# Design review of a nanobody against an acyl carrier protein

The site on this acyl carrier protein from Fibrobacterota posed a mixed chemical problem: a binder had to cover hydrophobic side chains on helices while accommodating hydroxyl groups, several carboxylates and a loop lysine. All structures and effects on binding described here were computed, so they are plausible estimates and not measurements.

Target sequence: MDLPSDEQLLERVQNVAIEILKVKREEVTSGAKFIDDLGADSLDKVTLLMALEDEFKESISDEEAKELTTVGSTVDFIKRKIGGIKQ

Starting nanobody: QVQLVESGGGSVQAGGSLRLSCAASGSDFILAPSGWYRQAPGKQRELVAAILSGGETIYADFVKGRFTISRDNAKNTVYLQMNSLKPEDTAVYYCKAFIYLGIPRRKLDDYWGQGTQVTVSS

This is the structural model for those sequences.
Amino acid sequence: MDLPSDEQLLERVQNVAIEILKVKREEVTSGAKFIDDLGADSLDKVTLLMALEDEFKESISDEEAKELTTVGSTVDFIKRKIGGIKQ
Amino acid sequence: QVQLVESGGGSVQAGGSLRLSCAASGSDFILAPSGWYRQAPGKQRELVAAILSGGETIYADFVKGRFTISRDNAKNTVYLQMNSLKPEDTAVYYCKAFIYLGIPRRKLDDYWGQGTQVTVSS
Repeated sequence: MDLPSDEQLLERVQNVAIEILKVKREEVTSGAKFIDDLGADSLDKVTLLMALEDEFKESISDEEAKELTTVGSTVDFIKRKIGGIKQ
Repeated sequence: QVQLVESGGGSVQAGGSLRLSCAASGSDFILAPSGWYRQAPGKQRELVAAILSGGETIYADFVKGRFTISRDNAKNTVYLQMNSLKPEDTAVYYCKAFIYLGIPRRKLDDYWGQGTQVTVSS
């Protein structure tokens, strides 16, 4: 399995956020908060999580979802999830 | 090529009930998370209720218990049952749905209905 670079992971997360939230790429900085900065409501957030699962082929539990508050924390989570071996 | 068509709005007296419907039509699509929003004059549009792909529901605090969101997957229709209506519920109600286009699912996008007026008289 090819592991994407940090830049590739960030770009893929940004693309998902832009598609779901209809925001501009320059707004989707690593520190941007989905709710407070990018205007996501509850429907947007659950849809964003679903789209991330589809993009990265990884499951995200409700508990894990609580740590996905920013673009950067989401990239960090995906990096750990893809880089780990799960049974 | 997906359209959302809302129906069921109208005028009722306080304490009354209405059932809103949001039917998705088109070909080669699958409904994903969907919800109802409302916008009263001079106010920002706000989420009222949402239903996830697996059937889990989310309600705004002030409408929980009076409204029920549901979905009929066979009809691609989302419903909002509104009971015990209050004058403060007066608003245009909008359906929003995220939809997978194509088979297999190739693109996820969001769609809005045109809105349906709900008016609750005291």

Numbering runs sequentially along each chain and follows no antibody convention. Each mutant was made from the incumbent, the best nanobody up to that point.

1. Ala32→Phe with Pro33→Tyr was predicted to be severely damaging. Both original CDR1 residues had rested against the target's Met50. Neither aromatic replacement could be placed reliably, so crowding by the larger rings was only a possible explanation. The starting design remained the incumbent.

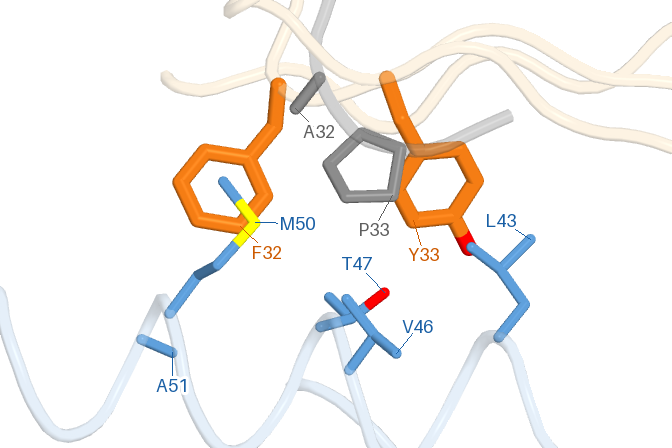
Pro33→Tyr and Ala32→Phe, with old side chains in gray, new ones in orange, and target residues including Leu43, Thr47 and Met50 in blue. These views use one predicted model apiece and draw its polar contacts as dashes; some don't hold up in repeat predictions, and the text doesn't count them.

2. Pro33→Leu with Tyr100→Trp gave a poorer predicted binder. Leucine kept proline's contact with target Met50 and reached Leu43 and Val46 as well. In CDR3, tryptophan still touched target Met50 and Asp54 but lacked tyrosine's hydrogen bond to the latter. Broader hydrophobic contact evidently did not suffice, although the loss could not be assigned to either replacement alone.

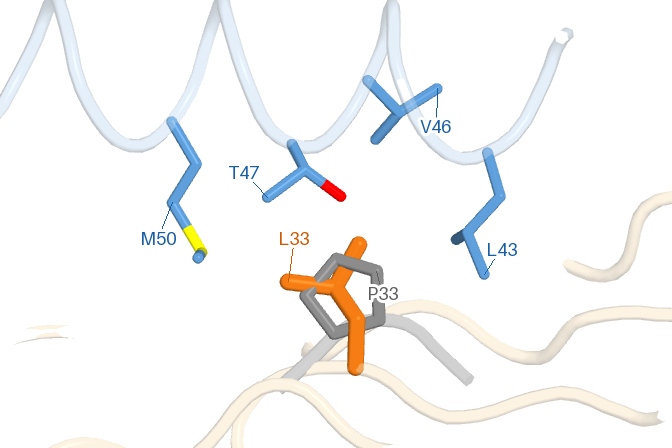
Pro33→Leu beside target Leu43, Val46, Thr47 and Met50.

3. Tyr100→Trp with Lys107→Arg was predicted to be advantageous, and both were carried forward. The broad indole lay against target Met50 and Asp54, again giving up the hydrogen bond, while arginine, like lysine, only grazed target Glu19. The contacts did not reveal which replacement helped, but the result cast suspicion on Leu33 in the previous mutant.

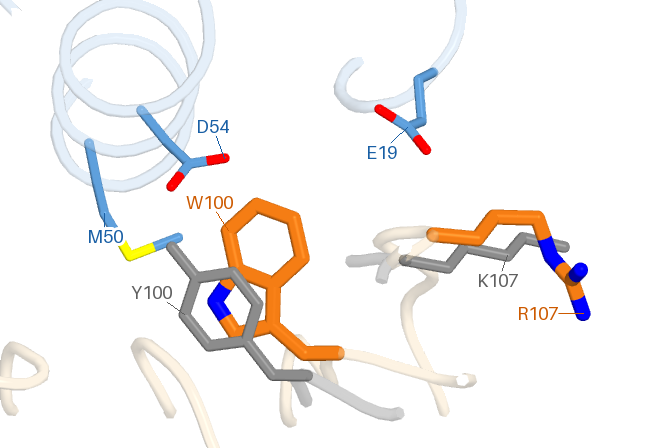
Tyr100→Trp and Lys107→Arg with target Glu19, Met50 and Asp54.

4. Pro33→Asn was predicted to boost binding and joined the incumbent. Proline had lain against target Thr47 and Met50, whereas asparagine touched Leu43 and hydrogen-bonded to Thr47. A small amide probably suited this spot because it offered the threonine a polar partner within otherwise hydrophobic surroundings.

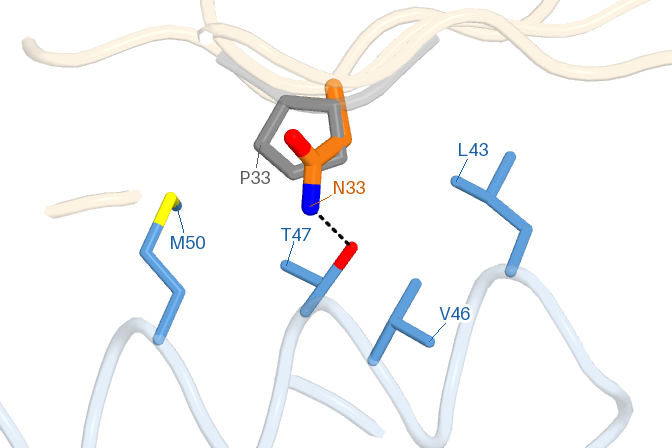
Pro33→Asn among target Leu43, Val46, Thr47 and Met50.

5. Asp110→Ala was predicted to be tolerated, with no clear change, and was not adopted. The salt bridge to target Lys22 disappeared, leaving alanine in only faint contact with Ile20 and Lys22. That charge pair apparently contributed little overall, as can happen when water competes for both partners.

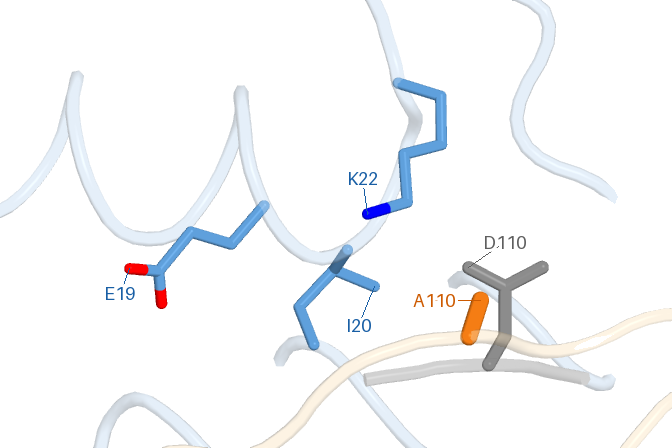
Asp110→Ala near target Glu19, Ile20 and Lys22.

6. Leu108→Phe with Asp110→Glu produced a far poorer predicted binder. Phenylalanine kept contact with target Ile20 but exchanged Met50 for Thr47 and Ala51. Glutamate touched target Lys22 without the former salt bridge and brought its negative charge close to target Asp44. Repulsion, the bulk of the ring, or both could have been responsible.

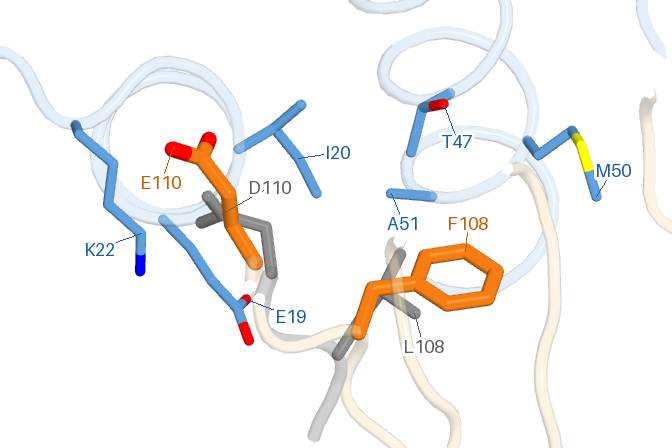
Leu108→Phe and Asp110→Glu with target Ile20, Lys22, Thr47, Met50 and Ala51.

7. Leu52→Met left predicted binding essentially unchanged, so the incumbent stood. Either side chain at this CDR2 position leaned on target Val46, although the binder's Ile58 lost its contact with that valine in the mutant. A flexible hydrophobic residue of similar size seemed an adequate substitute.

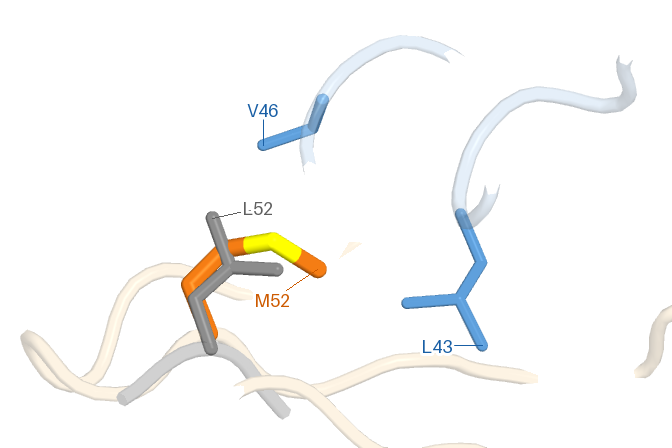
Leu52→Met beside target Leu43 and Val46.

8. Ser53→Val with Leu108→Gly was predicted to diminish binding. Position 53 scarcely reached target Met50 in either form. Glycine gave up leucine's contacts with target Ile20 and Met50, and a new salt bridge from binder Arg107 to target Glu19 did not compensate. Lost hydrophobic coverage or a looser CDR3 was a plausible cause, though the valine was not tested separately.

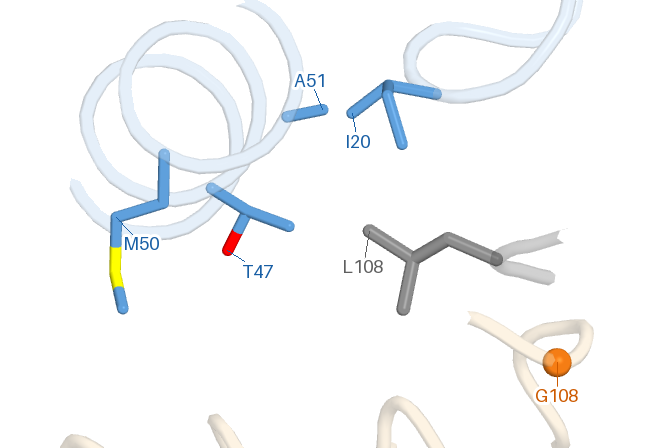
Leu108→Gly with target Ile20, Thr47, Met50 and Ala51.

9. Ala32→Pro with Leu52→Asp was predicted to be damaging. Both positions kept their target partners, Met50 and Val46 respectively, but the binder's Asn33 and Leu47 lost contact with target Leu43. Setting a carboxylate against valine probably carried a cost in shed water, and proline may also have constrained CDR1.

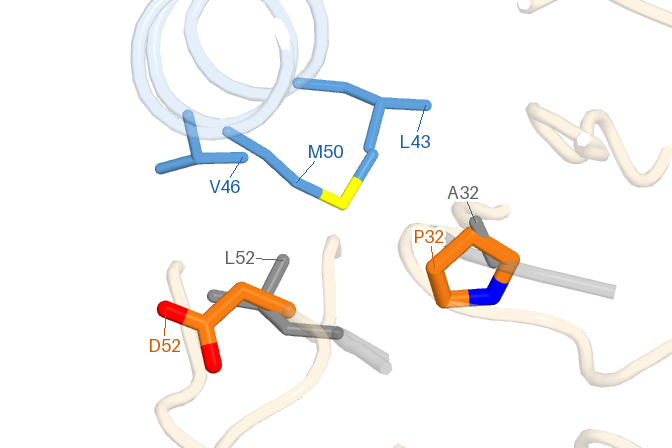
Leu52→Asp and Ala32→Pro near target Leu43, Val46 and Met50.

10. Ser34→Asn with Leu52→Met was neutral for predicted binding, and neither was retained. Position 34 stayed at the fringe of target Leu43, while methionine touched that leucine in addition to Val46. Since methionine alone had also been neutral, the asparagine appeared to matter little.

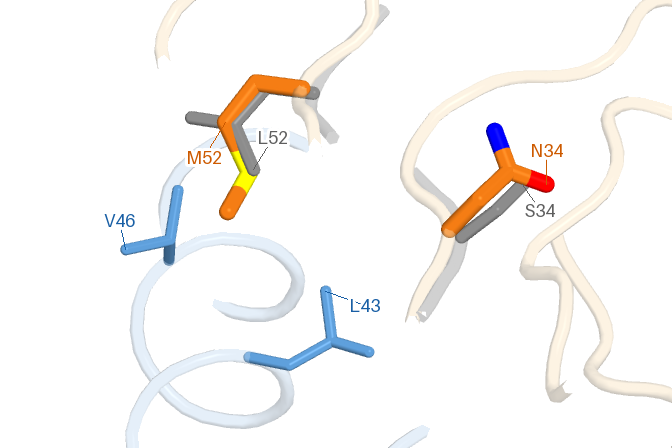
Leu52→Met and Ser34→Asn beside target Leu43 and Val46.

11. Asp109→Ser with Asp110→Ala made a better predicted binder, which became the incumbent. The aspartates had formed salt bridges with target Lys22. Serine instead hydrogen-bonded to target Glu19 and Lys22, while alanine lay against Lys22 and made a backbone-to-backbone hydrogen bond with Glu19. Binder Arg107 also gained a salt bridge to that glutamate. Removing negative charge may have let CDR3 settle against this acidic edge. Because Asp110→Ala alone had been neutral, the gain seemed to require Ser109, by itself or in combination.

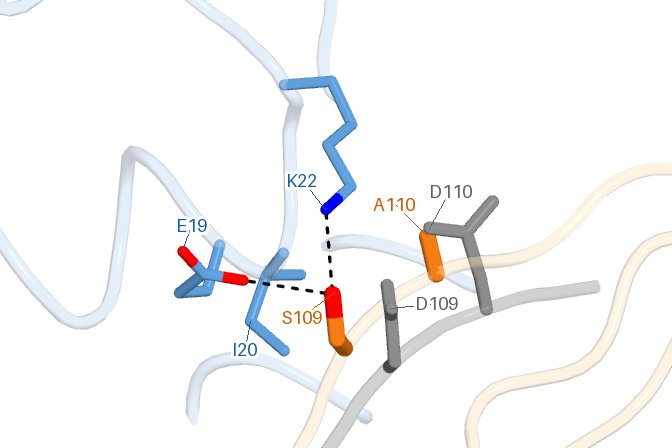
Asp109→Ser and Asp110→Ala with target Glu19, Ile20 and Lys22.

12. Asn33→Pro, a return to the starting residue, was predicted to diminish binding sharply. Proline touched target Met50 but surrendered the contact with Leu43 and the hydrogen bond to Thr47. The reversal agreed with mutant 4 and supported the value of a polar partner for that threonine.

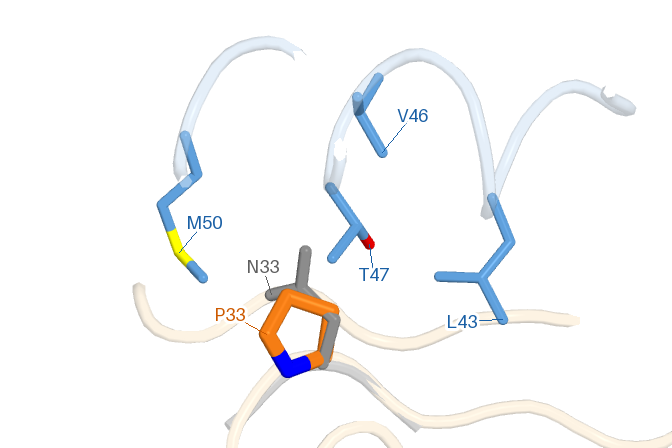
Asn33→Pro among target Leu43, Val46, Thr47 and Met50.

13. Arg107→Asn with Leu108→Phe yielded a poorer predicted binder. The short, neutral asparagine lost arginine's salt bridge to target Glu19 and found no lasting partner. Phenylalanine retained leucine's contacts with target Ile20, Thr47 and Ala51 and added Met50. The missing charge pair may explain the decline, but a cost from the ring could not be excluded.

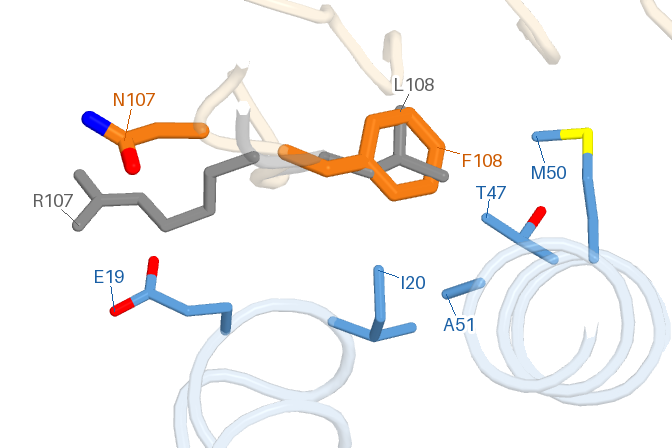
Leu108→Phe and Arg107→Asn with target Glu19, Ile20, Thr47, Met50 and Ala51.

14. Trp100→Gln with Ala110→Leu was predicted to be highly damaging. Glutamine hardly reached target Asp54, on which the indole had rested. Leucine preserved alanine's contacts with target Glu19 and Lys22, yet binder Arg107 lost its salt bridge to Glu19. Either the missing aromatic surface or added bulk at position 110 might have unsettled CDR3.

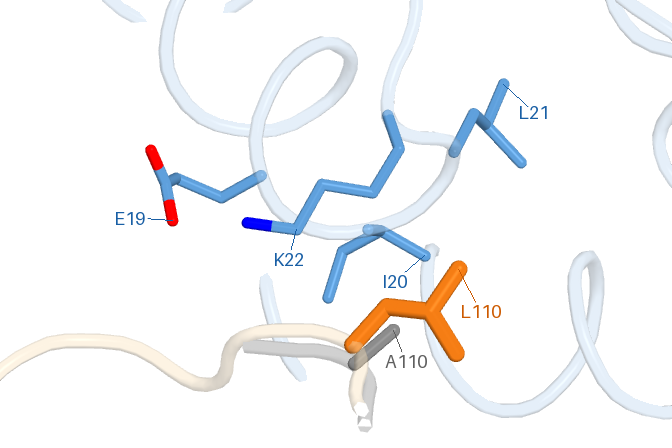
Ala110→Leu beside target Glu19, Ile20, Leu21 and Lys22.

15. Gly35→Leu gave a much poorer predicted binder. Glycine had only skirted target Leu43, and the new side chain met it directly. However, binder Asn33 and Leu47 lost their contacts with Leu43, and binder Tyr37 no longer lay closely against target Asp41. Glycine probably left room that the target leucine needed to sit among these neighbours.

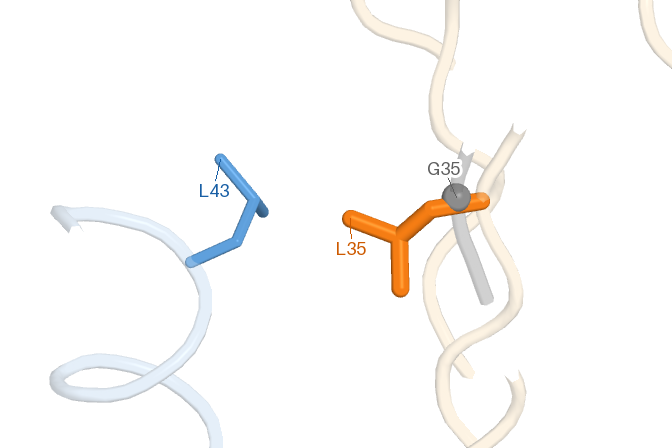
Gly35→Leu next to target Leu43.

16. Asn33→Leu was predicted to diminish binding. Leucine maintained contact with target Leu43 and added Met50, but its side chain could not hydrogen-bond to Thr47. As leucine and asparagine are broadly alike in shape, the comparison pointed to the amide as the useful feature.

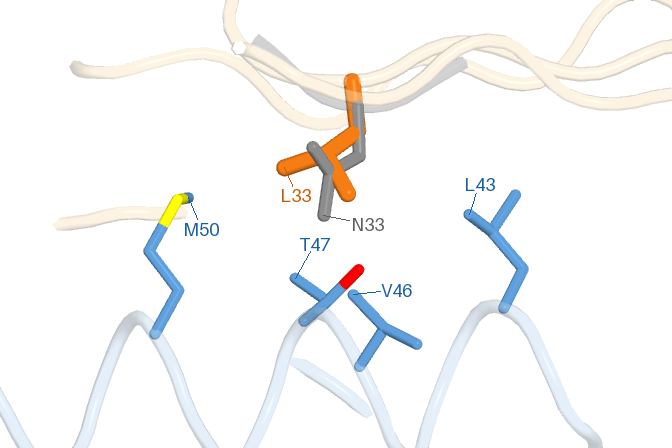
Asn33→Leu with target Leu43, Val46, Thr47 and Met50.

17. Asn33→Leu with Ser34→Asp was predicted to be strongly damaging. Leucine made the same trade as before, and aspartate, like serine, merely brushed target Leu43. The steeper decline than with leucine alone implicated Asp34. Its contacts did not explain this, although extra negative charge near an acidic target was a possible cause.

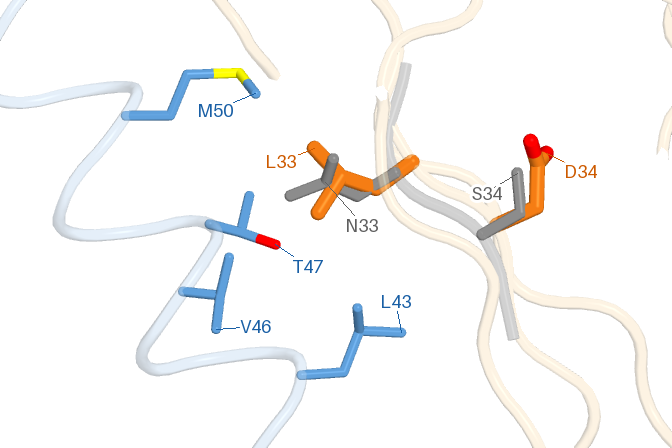
Asn33→Leu and Ser34→Asp near target Leu43, Val46, Thr47 and Met50.

18. Ala32→Val with Leu108→Glu resulted in a far poorer predicted binder. Position 32 remained marginal to target Met50. Glutamate lost leucine's close fit against target Ile20, Thr47 and Ala51, and binder Arg107 disengaged from target Glu19. A carboxylate seemed ill suited to a largely nonpolar patch beside an acid, though the valine's share was unresolved.

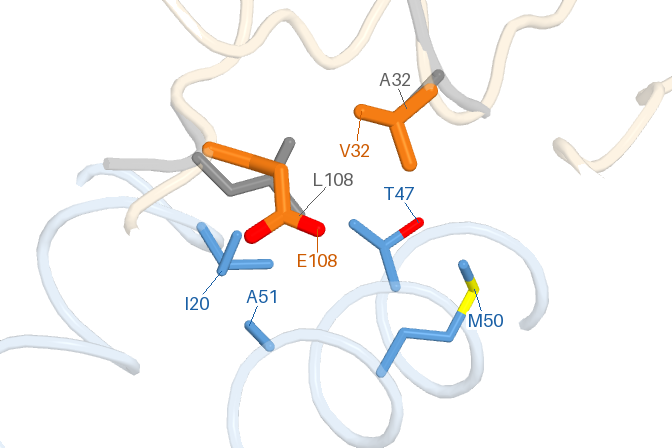
Leu108→Glu and Ala32→Val with target Ile20, Thr47, Met50 and Ala51.

The best design overall was mutant 11, carrying Pro33→Asn, Tyr100→Trp, Lys107→Arg, Asp109→Ser and Asp110→Ala. It was a far better predicted binder than the starting nanobody, and its interface was modelled with confidence.

Final sequence: QVQLVESGGGSVQAGGSLRLSCAASGSDFILANSGWYRQAPGKQRELVAAILSGGETIYADFVKGRFTISRDNAKNTVYLQMNSLKPEDTAVYYCKAFIWLGIPRRRLSAYWGQGTQVTVSS

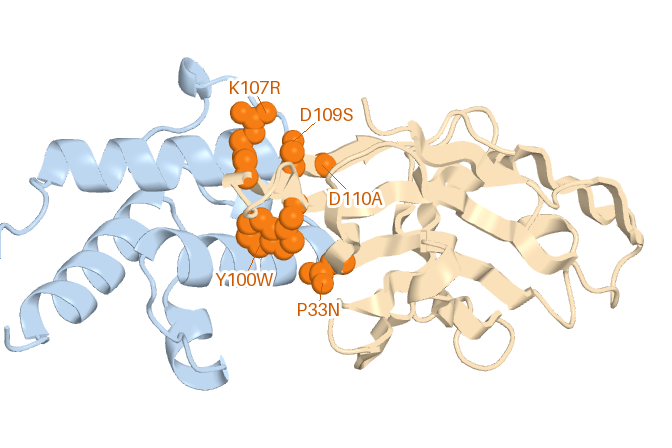
The final complex, with the target in pale blue, the binder in pale orange and side chains that differ from the start as orange spheres.

Around target Leu43 and Thr47, the predictions favored a small hydrogen-bonding residue at binder position 33 and free space at 35; asparagine and glycine were each supported by single replacements. Binder Tyr37, Leu47, Ala50 and Phe98 surrounded target Leu43, while Tyr37 and Lys96 supplied polar partners for target Asp41 and Asp44, although none of these was varied. Leucine or methionine at binder position 52 served against target Val46.

In CDR3, the predictions favored tryptophan at 100 against target Asp54, arginine at 107 paired with Glu19, leucine at 108 over Ile20, and small neutral residues at 109 and 110 that hydrogen-bonded along the target's Glu19 and Lys22 edge. These preferences rested mostly on paired replacements and were correspondingly less certain.

The predictions argued against proline or leucine at binder position 33, bulk at 35 and, at least beside Leu33, aspartate at 34. More tentatively, they disfavored aromatic rings at 32 and 33 together, glycine or phenylalanine at 108, and carboxylates facing the target's hydrophobic patches or its own acids.